# An antibody against an AlpA regulator, one step at a time

An arginine stuck out from a helix of the target, offering both a positive charge and a long side chain to lean against. It belonged to an AlpA family phage regulatory protein from Yersiniaceae, and the binder facing it was an antibody Fv. All structures and binding effects described here, however plausible, were computed rather than measured.

Target sequence: MRHENTTHGSLPAAGFVRQKALMPCLPFSPATLWRRVSAGTFPKPVKISTRITAWKVDEIWEWIESQQHH

Starting design: VH: EVQLVQSGAEVKKPGSSVKVSCKASGYISTHSLNSWVRQAPGQGLEWMGVIDLSDGYTNYAQKFQGRVTITADESTSTAYMELSSLRSEDTAVYYCARWILFDLILEIYWGQGTLVTVSS VL: NFMLTQPHSVSESPGKTVTISCTRSSGSFKFNPAQWYQQRPGSAPTTVIYENDKRASGVPDRFSGSIDSSSNSASLTISGLKTEDEADYYCQSADSPNIYFVFGGGTKLTVL

Predicted structure:
């Protein structure tokens, strides 16, 4: 068992995640999410179609790992 | 296109305060950051702080903590920076830089600068 | 906090290529990307590169940005140098978890 389902929530190992499913996996608010995206301190999502914006899950995992180093 | 217009030059005495404004025209956004940066004569760019216009989140450089206050009026797309207890070394050009994320494209605009001269 | 270190000055001839470095003392540019700003004498800064390697609107394609994880550095490369490229260039990056920006000391580019 790699991790308890705490900071990651139900984040899948691969694929894409939309904001609604992503937020429970993060320790901050939607306002903070978009502030960090705007400042470049959180992965930017991609447009899968004109109506679908999602994050690449592998980039979220890489970001999480980067926050655990000093 | 977005333009940032800053308030005019100011001459101040030591110990006083200055408040500089930075207004964006042709644009309204819920996801924009305003960064304040100053440049003393012959020196480089020095970051002072940031505000998120959408919710008033702020963060300040440690050097200015306690002397700088950054505020915003989202309805007019205007950010303000107030620096108190002015000294001669605060003589500088003060710039705003606005970080605007529109349709996942980031654009960073700069104001024209505001010269603040602190002298007795 | 962290520091960004740039050379004080660089020079090169018209038509040639110059690279300006920006070394980050801690953290990485992968998750705190570099921005590059140009400042001509007497003028406000303008944005050249954002998010490590993306050109701002209106910036010629002879300007490019890159990062190197092994040296923890960002680079601004200007090919086909023109005399109008003579300016000061600043790198900038952020820290986490709060929004905290840091500027490099700036590099004076002379086109001789």
């Amino acid at each position: 068992m790699r991790h308890e389902n705490t900071t990651h929530g139900s984040l899948p190992a691969a694929g894409f995640v939309r904001q609604k499913a992503l937020m429970p996996c993060l320790p901050f608010s939607p306002a903070t999410l978009w502030r960090r995206v705007s400042a470049g301190t959180f992965p930017k999502p991609v447009k899968i179609s004109t109506r679908i914006t999602a994050w690449k899950v592998d980039e979220i995992w890489e970001w999480i790992e980067s926050q655990q180093h000093h | 296109e977005v333009q940032l217009v800053q308030s005019g030059a100011e001459v101040k005495k030591p110990g006083s305060s200055v408040k500089v404004s930075c207004k964006a025209s042709g644009y309204i956004s819920t996801h924009s950051l305003n960064s304040w940066v100053r440049q003393a004569p012959g020196q480089g760019l020095e970051w002072m702080g940031v505000i998120d216009l959408s919710d008033g989140y702020t963060n300040y450089a440690q050097k200015f903590q306690g002397r700088v206050t950054i505020t915003a009026d989202e309805s007019t797309s205007t950010a303000y920076m107030e620096l108190s207890s002015l000294r001669s070394e605060d003589t500088a050009v003060y710039y705003c830089a606005r970080w605007i994320l529109f349709d996942l494209i980031l654009e960073i605009y700069w104001g024209q600068g505001t010269l603040v001269t602190v002298s007795s | 906090n962290f520091m960004l270190t740039q050379p004080h000055s660089v020079s090169e001839s018209p038509g040639k290529t110059v690279t300006i470095s920006c070394t980050r003392s801690s953290g990485s540019f992968k998750f705190n990307p570099a921005q590059w700003y140009q400042q001509r004498p007497g003028s406000a800064p303008t944005t050249v590169i954002y998010e490590n390697d993306k050109r701002a609107s209106g910036v010629p394609d002879r300007f490019s940005g890159s990062i190197d994880s092994s040296s923890n550095s960002a680079s601004l490369t200007i090919s086909g140098l023109k005399t109008e490229d003579e300016a000061d260039y600043y790198c900038q990056s952020a820290d986490s978890p709060n929004i905290y920006f840091v500027f490099g000391g700036g590099t004076k580019l002379t086109v001789l």

Numbering ran sequentially along each chain, not by an antibody scheme. Binder residues are marked heavy-chain or light-chain, and all others, including that arginine, R35, are the target's. At each step, a script made replacements in the template, meaning the best design so far.

## 1. Heavy-chain D to W at position 103

This form of the binder was predicted to grip the target less tightly. Heavy-chain D103, in CDR-H3, had formed a salt bridge with K47, whereas tryptophan found no lasting partner. Heavy-chain H31 gained contacts and heavy-chain L101 left S38, but losing the charge pair was the likeliest cost.

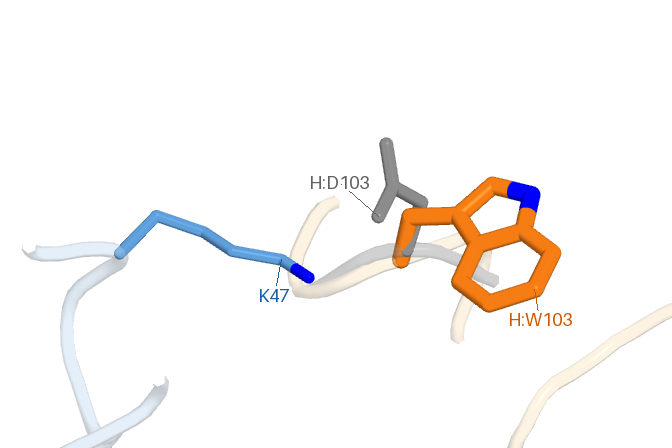
Heavy-chain D to W at position 103 beside K47, with the old side chain gray, the new one orange and target residues blue. These views use one predicted model apiece and draw its polar contacts as dashes; only those that persist from model to model count as bonds in the text.

## 2. Light-chain S to Q at position 96

Compared with the template, this binder showed essentially no change in predicted affinity and was not kept. The CDR-L3 serine had only grazed T41 and Q67. The longer glutamine rested against T41 and hydrogen-bonded to R36 and Q67, while light-chain I99 lost A39. New hydrogen bonds may merely have repaid the cost of taking polar groups out of water.

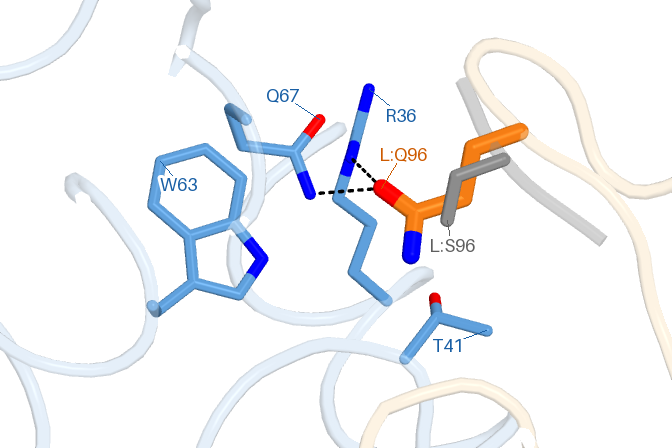
Light-chain S to Q at position 96, with R36, T41, W63 and Q67.

## 3. Heavy-chain Y to Q at position 57

Following this CDR-H2 replacement, the modelled complex showed impaired binding. Both side chains lay against R35, so the contacts alone did not explain the loss. An aromatic ring may have suited arginine's flat, charged end better than a flexible amide did.

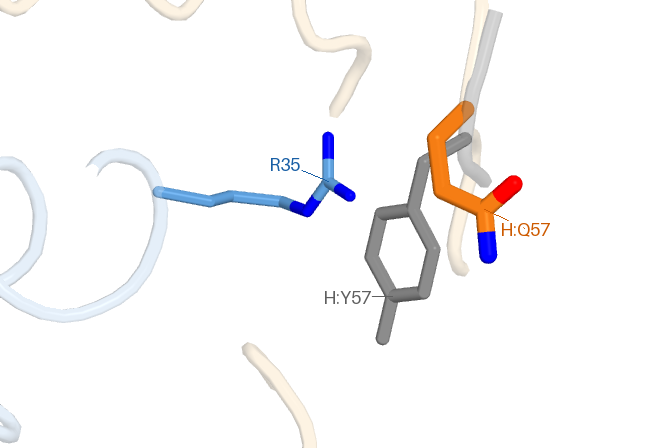
Heavy-chain Y to Q at position 57, with R35.

## 4. Heavy-chain H to Y at position 31

Predicted binding under this replacement was impaired. The CDR-H1 histidine had touched W34. Tyrosine kept that contact, reached R35 and S38, and hydrogen-bonded to the R35 backbone. Nothing in these added contacts accounted for the decline.

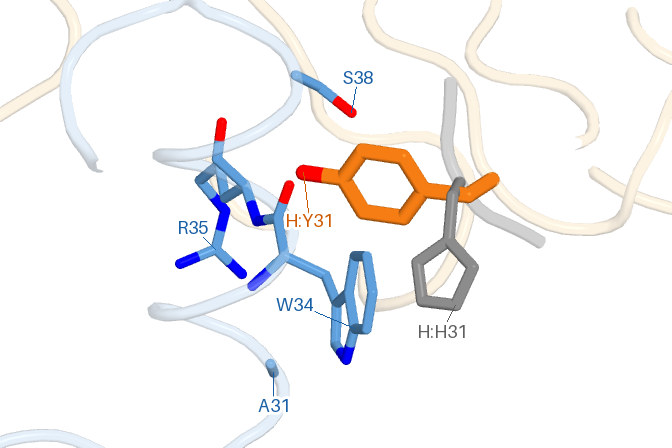
Heavy-chain H to Y at position 31, with A31, W34, R35 and S38.

## 5. Light-chain S to N at position 28

Honestly, this mutant looked like a wash in the predictions, and the template stayed. Neither side chain at this CDR-L1 position made steady contact with the target, which probably explained why exchanging small polar residues mattered so little.

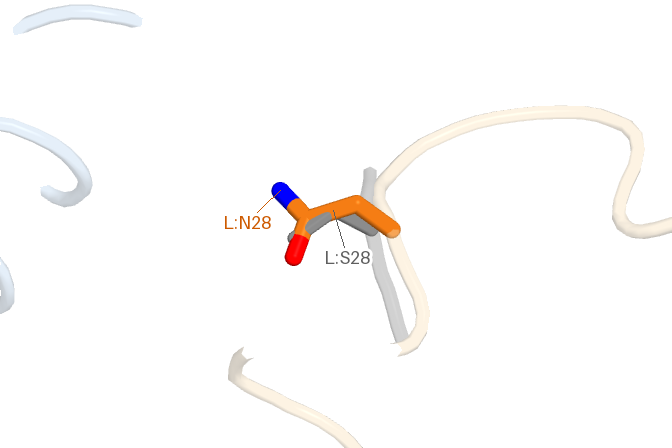
Light-chain S to N at position 28, with no target residue close enough to draw.

## 6. Light-chain E to Q at position 51 and I to W at position 99

The doubly replaced form was expected to hold the target far less tightly. Light-chain E51 in CDR-L2 had formed a salt bridge with K44, and light-chain I99 in CDR-L3 had nestled against R35 and A39. The variant could not be placed reliably on the target. Lost charge, added bulk or both could have been responsible.

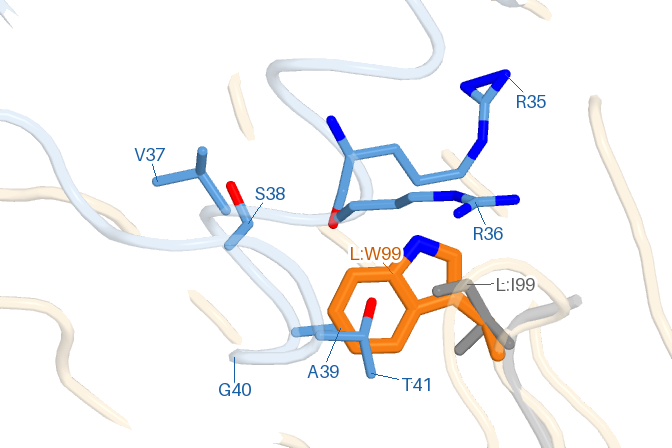
Light-chain I to W at position 99, laid onto the template's pose, with target residues R35 through T41.

## 7. Light-chain I to Y at position 99

Relative to the template, the binder carrying tyrosine showed a large loss of computed affinity. It kept isoleucine's contacts with R35 and A39, added R36, and hydrogen-bonded to the backbones of both arginines. However, light-chain P97 lost its backbone hydrogen bond to R36, and heavy-chain L101 lost S38. A big aromatic ring may have crowded this spot, which would also fit the previous step.

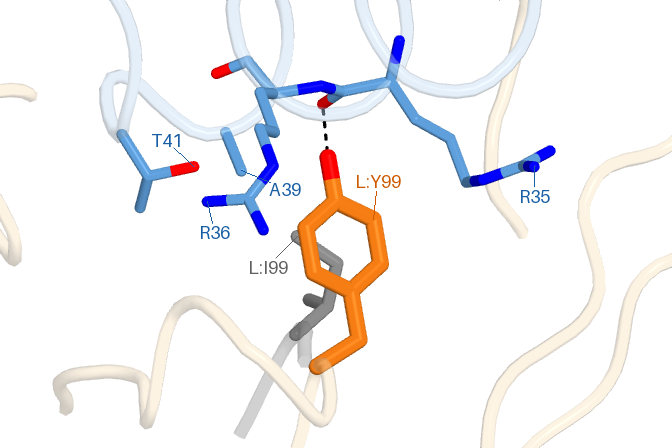
Light-chain I to Y at position 99, with R35, R36, A39 and T41.

## 8. Light-chain E to S at position 51

After this replacement, the complex showed weaker predicted binding. Glutamate had paired with K44, while the short, neutral serine made no consistent contact. That suggested the negative charge, also removed in step 6, was useful in its own right.

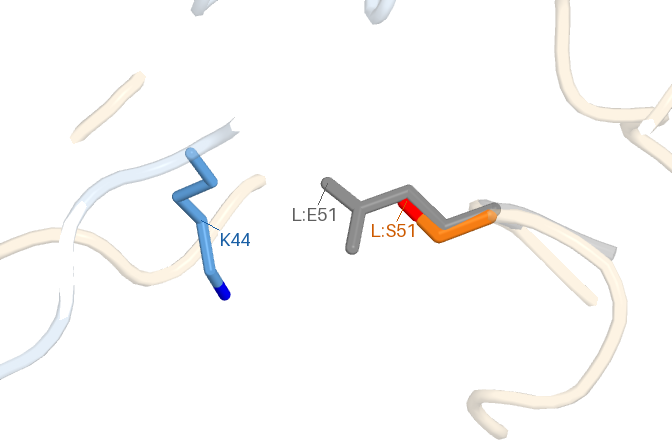
Light-chain E to S at position 51, with K44.

## 9. Light-chain A to H at position 94

Modelled binding was impaired by this CDR-L3 replacement. Alanine had just brushed T41. Histidine pressed against A39 and T41 and hydrogen-bonded to the A39 backbone. Although other contacts appeared elsewhere, heavy-chain L33, light-chain I99 and light-chain F101 all lost A39. The larger residue seemed to have displaced its hydrophobic neighbours.

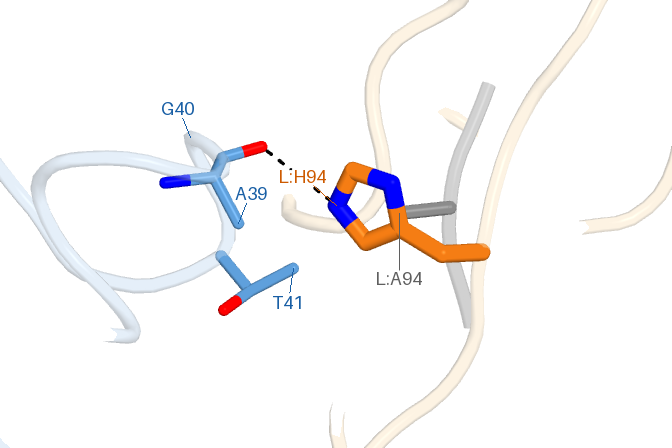
Light-chain A to H at position 94, with A39, G40 and T41.

## 10. Heavy-chain D to L at position 55

Frankly, the prediction made this mutant look like a major setback. Heavy-chain D55 in CDR-H2 had formed a salt bridge with R35, as had nearby heavy-chain D52. With leucine, no dependable binding arrangement emerged. The arginine apparently needed this acidic partner, and a hydrocarbon could not stand in.

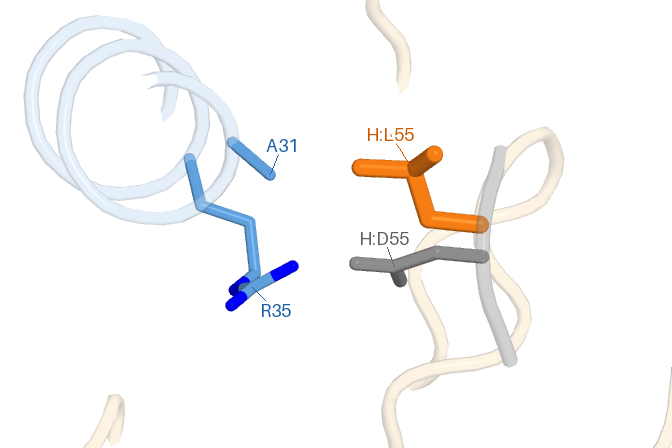
Heavy-chain D to L at position 55, with A31 and R35.

## 11. Heavy-chain Y to T at position 57 and L to Q at position 104

This form was computed to grip less tightly. Threonine retained tyrosine's contact with R35 and added a hydrogen bond. Heavy-chain L104 in CDR-H3 had sat against W34, P45 and K47, with a backbone hydrogen bond to K44. Glutamine managed only a hydrogen bond to the P45 backbone, and heavy-chain L101 lost S38. Lost hydrophobic packing was a plausible cause, but removing the tyrosine had already hurt in step 3, so the blame could not be divided.

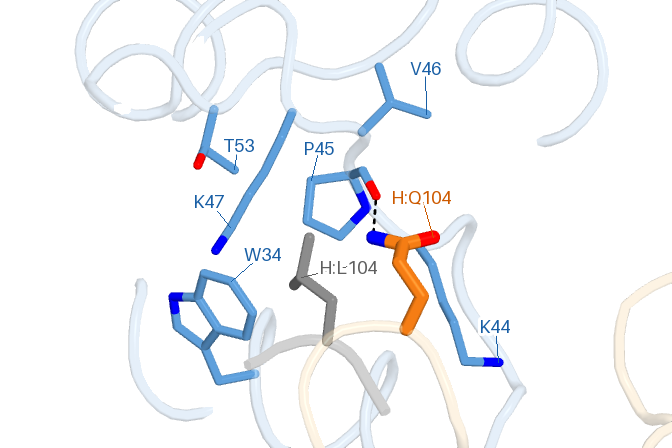
Heavy-chain L to Q at position 104, with W34, K44, P45, V46, K47 and T53.

## 12. Heavy-chain L to F at position 106 and light-chain I to T at position 99

Against the template, still the starting design, this binder showed a loss of predicted affinity. The CDR-H3 leucine had skimmed S38 and K44, whereas phenylalanine settled on V37 and S38. The smaller threonine hardly reached isoleucine's partners, R35 and A39. Heavy-chain L104 gained T53 and heavy-chain L101 lost S38. Looser light-chain packing may have outweighed the gains, though neither replacement was tested alone.

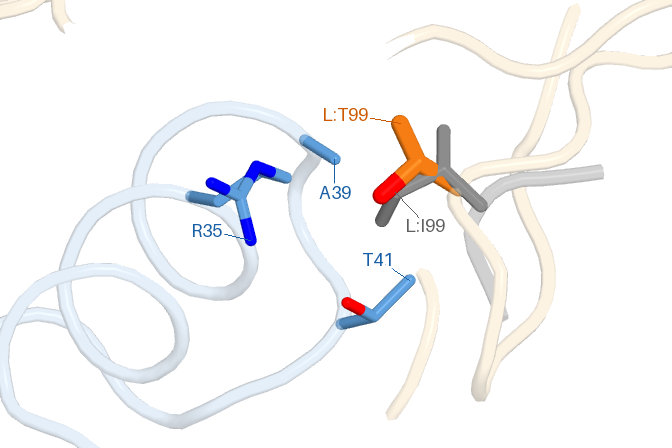
Light-chain I to T at position 99, with R35, A39 and T41.

## 13. Heavy-chain F to H at position 102

Following this replacement, the modelled complex showed improved binding, and the variant became the template. Neither residue steadily touched the target, so contacts offered no explanation. The more polar histidine may have suited the shape or solvent exposure of CDR-H3.

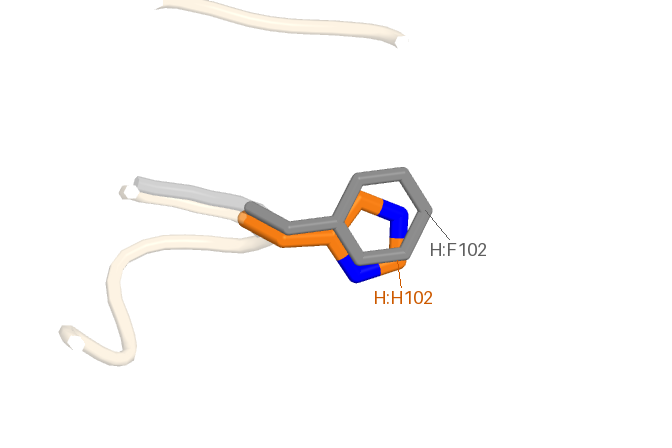
Heavy-chain F to H at position 102, with no target residue close enough to draw.

## 14. Heavy-chain E to S at position 107 and light-chain N to Y at position 32

Predicted binding under this pair was improved, and both replacements entered the template. The CDR-L1 asparagine had scarcely met T41, while tyrosine lay against it and hydrogen-bonded to Q67. Light-chain S96 also settled onto T41, and heavy-chain W99 lost A39. Heavy-chain position 107 in CDR-H3 had no stable contact before or after. Tyrosine's reach offered an explanation, but step 13 had shown that a residue could matter without contacts, so neither earned sole credit.

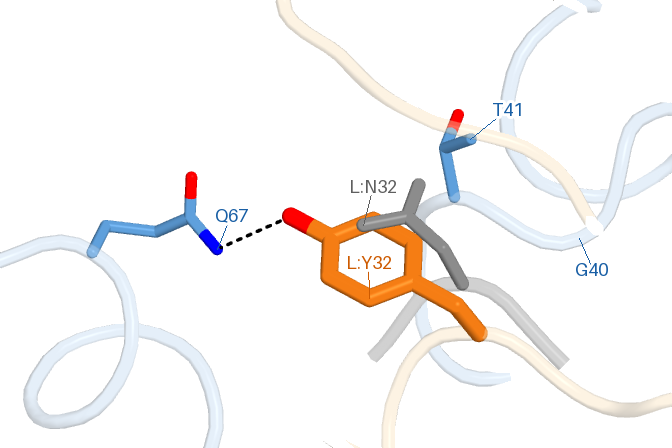
Light-chain N to Y at position 32, with G40, T41 and Q67.

## 15. Light-chain S to A at position 96

In truth, this mutant looked about even in predicted binding, and it was not kept. Alanine rested on T41 as serine had, although contacts with R35, R36 and K44 slipped elsewhere. Together with step 2, this suggested that the serine hydroxyl was dispensable.

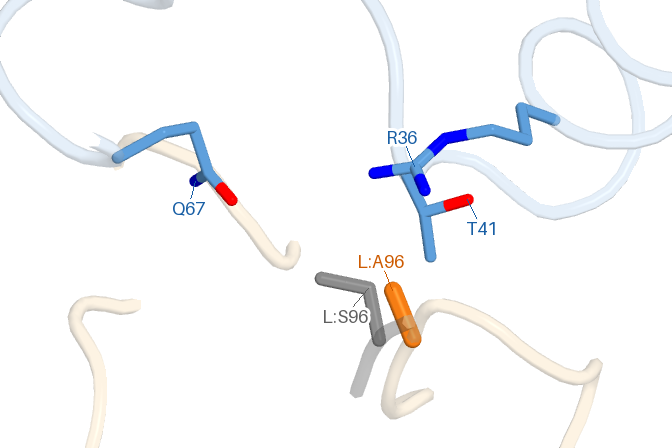
Light-chain S to A at position 96, with R36, T41 and Q67.

## 16. Light-chain P to K at position 33

The lysine form was predicted to grip the target more tightly and became the template. The CDR-L1 proline had leaned on G40 in a target loop. Lysine kept that contact and added a hydrogen bond between the two backbones. Proline lacks a backbone NH, so restoring one may have mattered more than adding charge. Nearby, heavy-chain W99 took over S38 and A39 from heavy-chain L33, and heavy-chain H31 lost a hydrogen bond to S38.

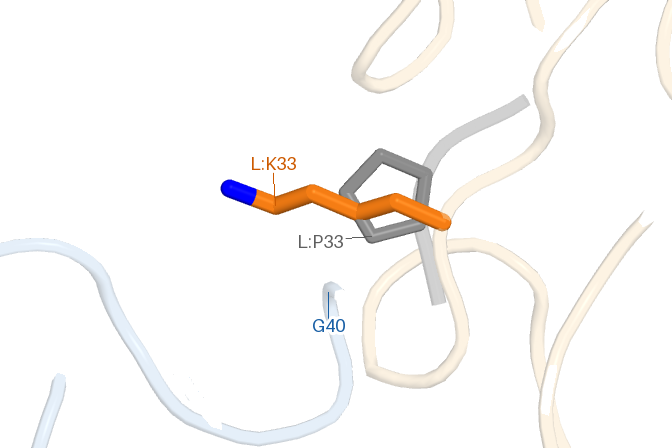
Light-chain P to K at position 33, with G40.

## The final design and the target's preferences

The best design carried heavy-chain F to H at position 102 and E to S at position 107, plus light-chain N to Y at position 32 and P to K at position 33. Its predicted binding was far better than the starting design's, and its interface was modelled with confidence.

Final design: VH: EVQLVQSGAEVKKPGSSVKVSCKASGYISTHSLNSWVRQAPGQGLEWMGVIDLSDGYTNYAQKFQGRVTITADESTSTAYMELSSLRSEDTAVYYCARWILHDLILSIYWGQGTLVTVSS VL: NFMLTQPHSVSESPGKTVTISCTRSSGSFKFYKAQWYQQRPGSAPTTVIYENDKRASGVPDRFSGSIDSSSNSASLTISGLKTEDEADYYCQSADSPNIYFVFGGGTKLTVL

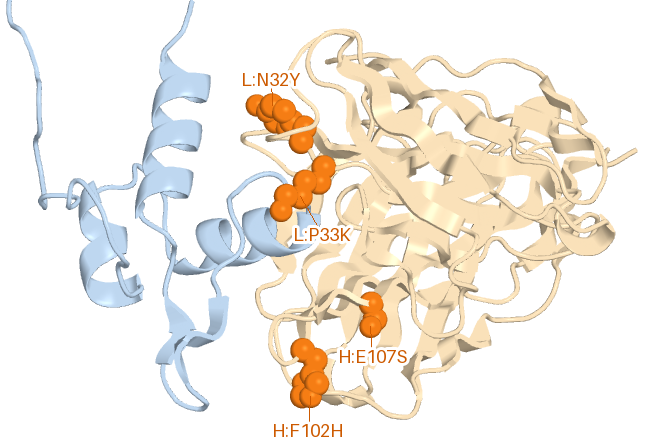
The whole final complex, with the target pale blue, the binder pale orange and side chains that differ from the start as orange spheres.

The predictions favored acidic partners for the target's positive charges: heavy-chain D52 and D55 at R35, heavy-chain D103 at K47, and light-chain E51 at K44. Of these, only heavy-chain D52 went untested. They also favored aromatic heavy-chain Y57 and medium-sized, hydrophobic light-chain I99 beside R35, and probably hydrophobic heavy-chain L104 against W34 and P45. Light-chain K30 paired with E62 and light-chain F31 covered E62, W63 and S66, though neither was varied.

The predicted gains came around that core: a backbone able to hydrogen-bond with G40 at light-chain position 33, histidine at heavy-chain position 102, and light-chain Y32 on T41 together with heavy-chain S107. The predictions argued against removing the acids or putting larger rings at heavy-chain position 31 and light-chain positions 94 and 99, even when those rings made new contacts.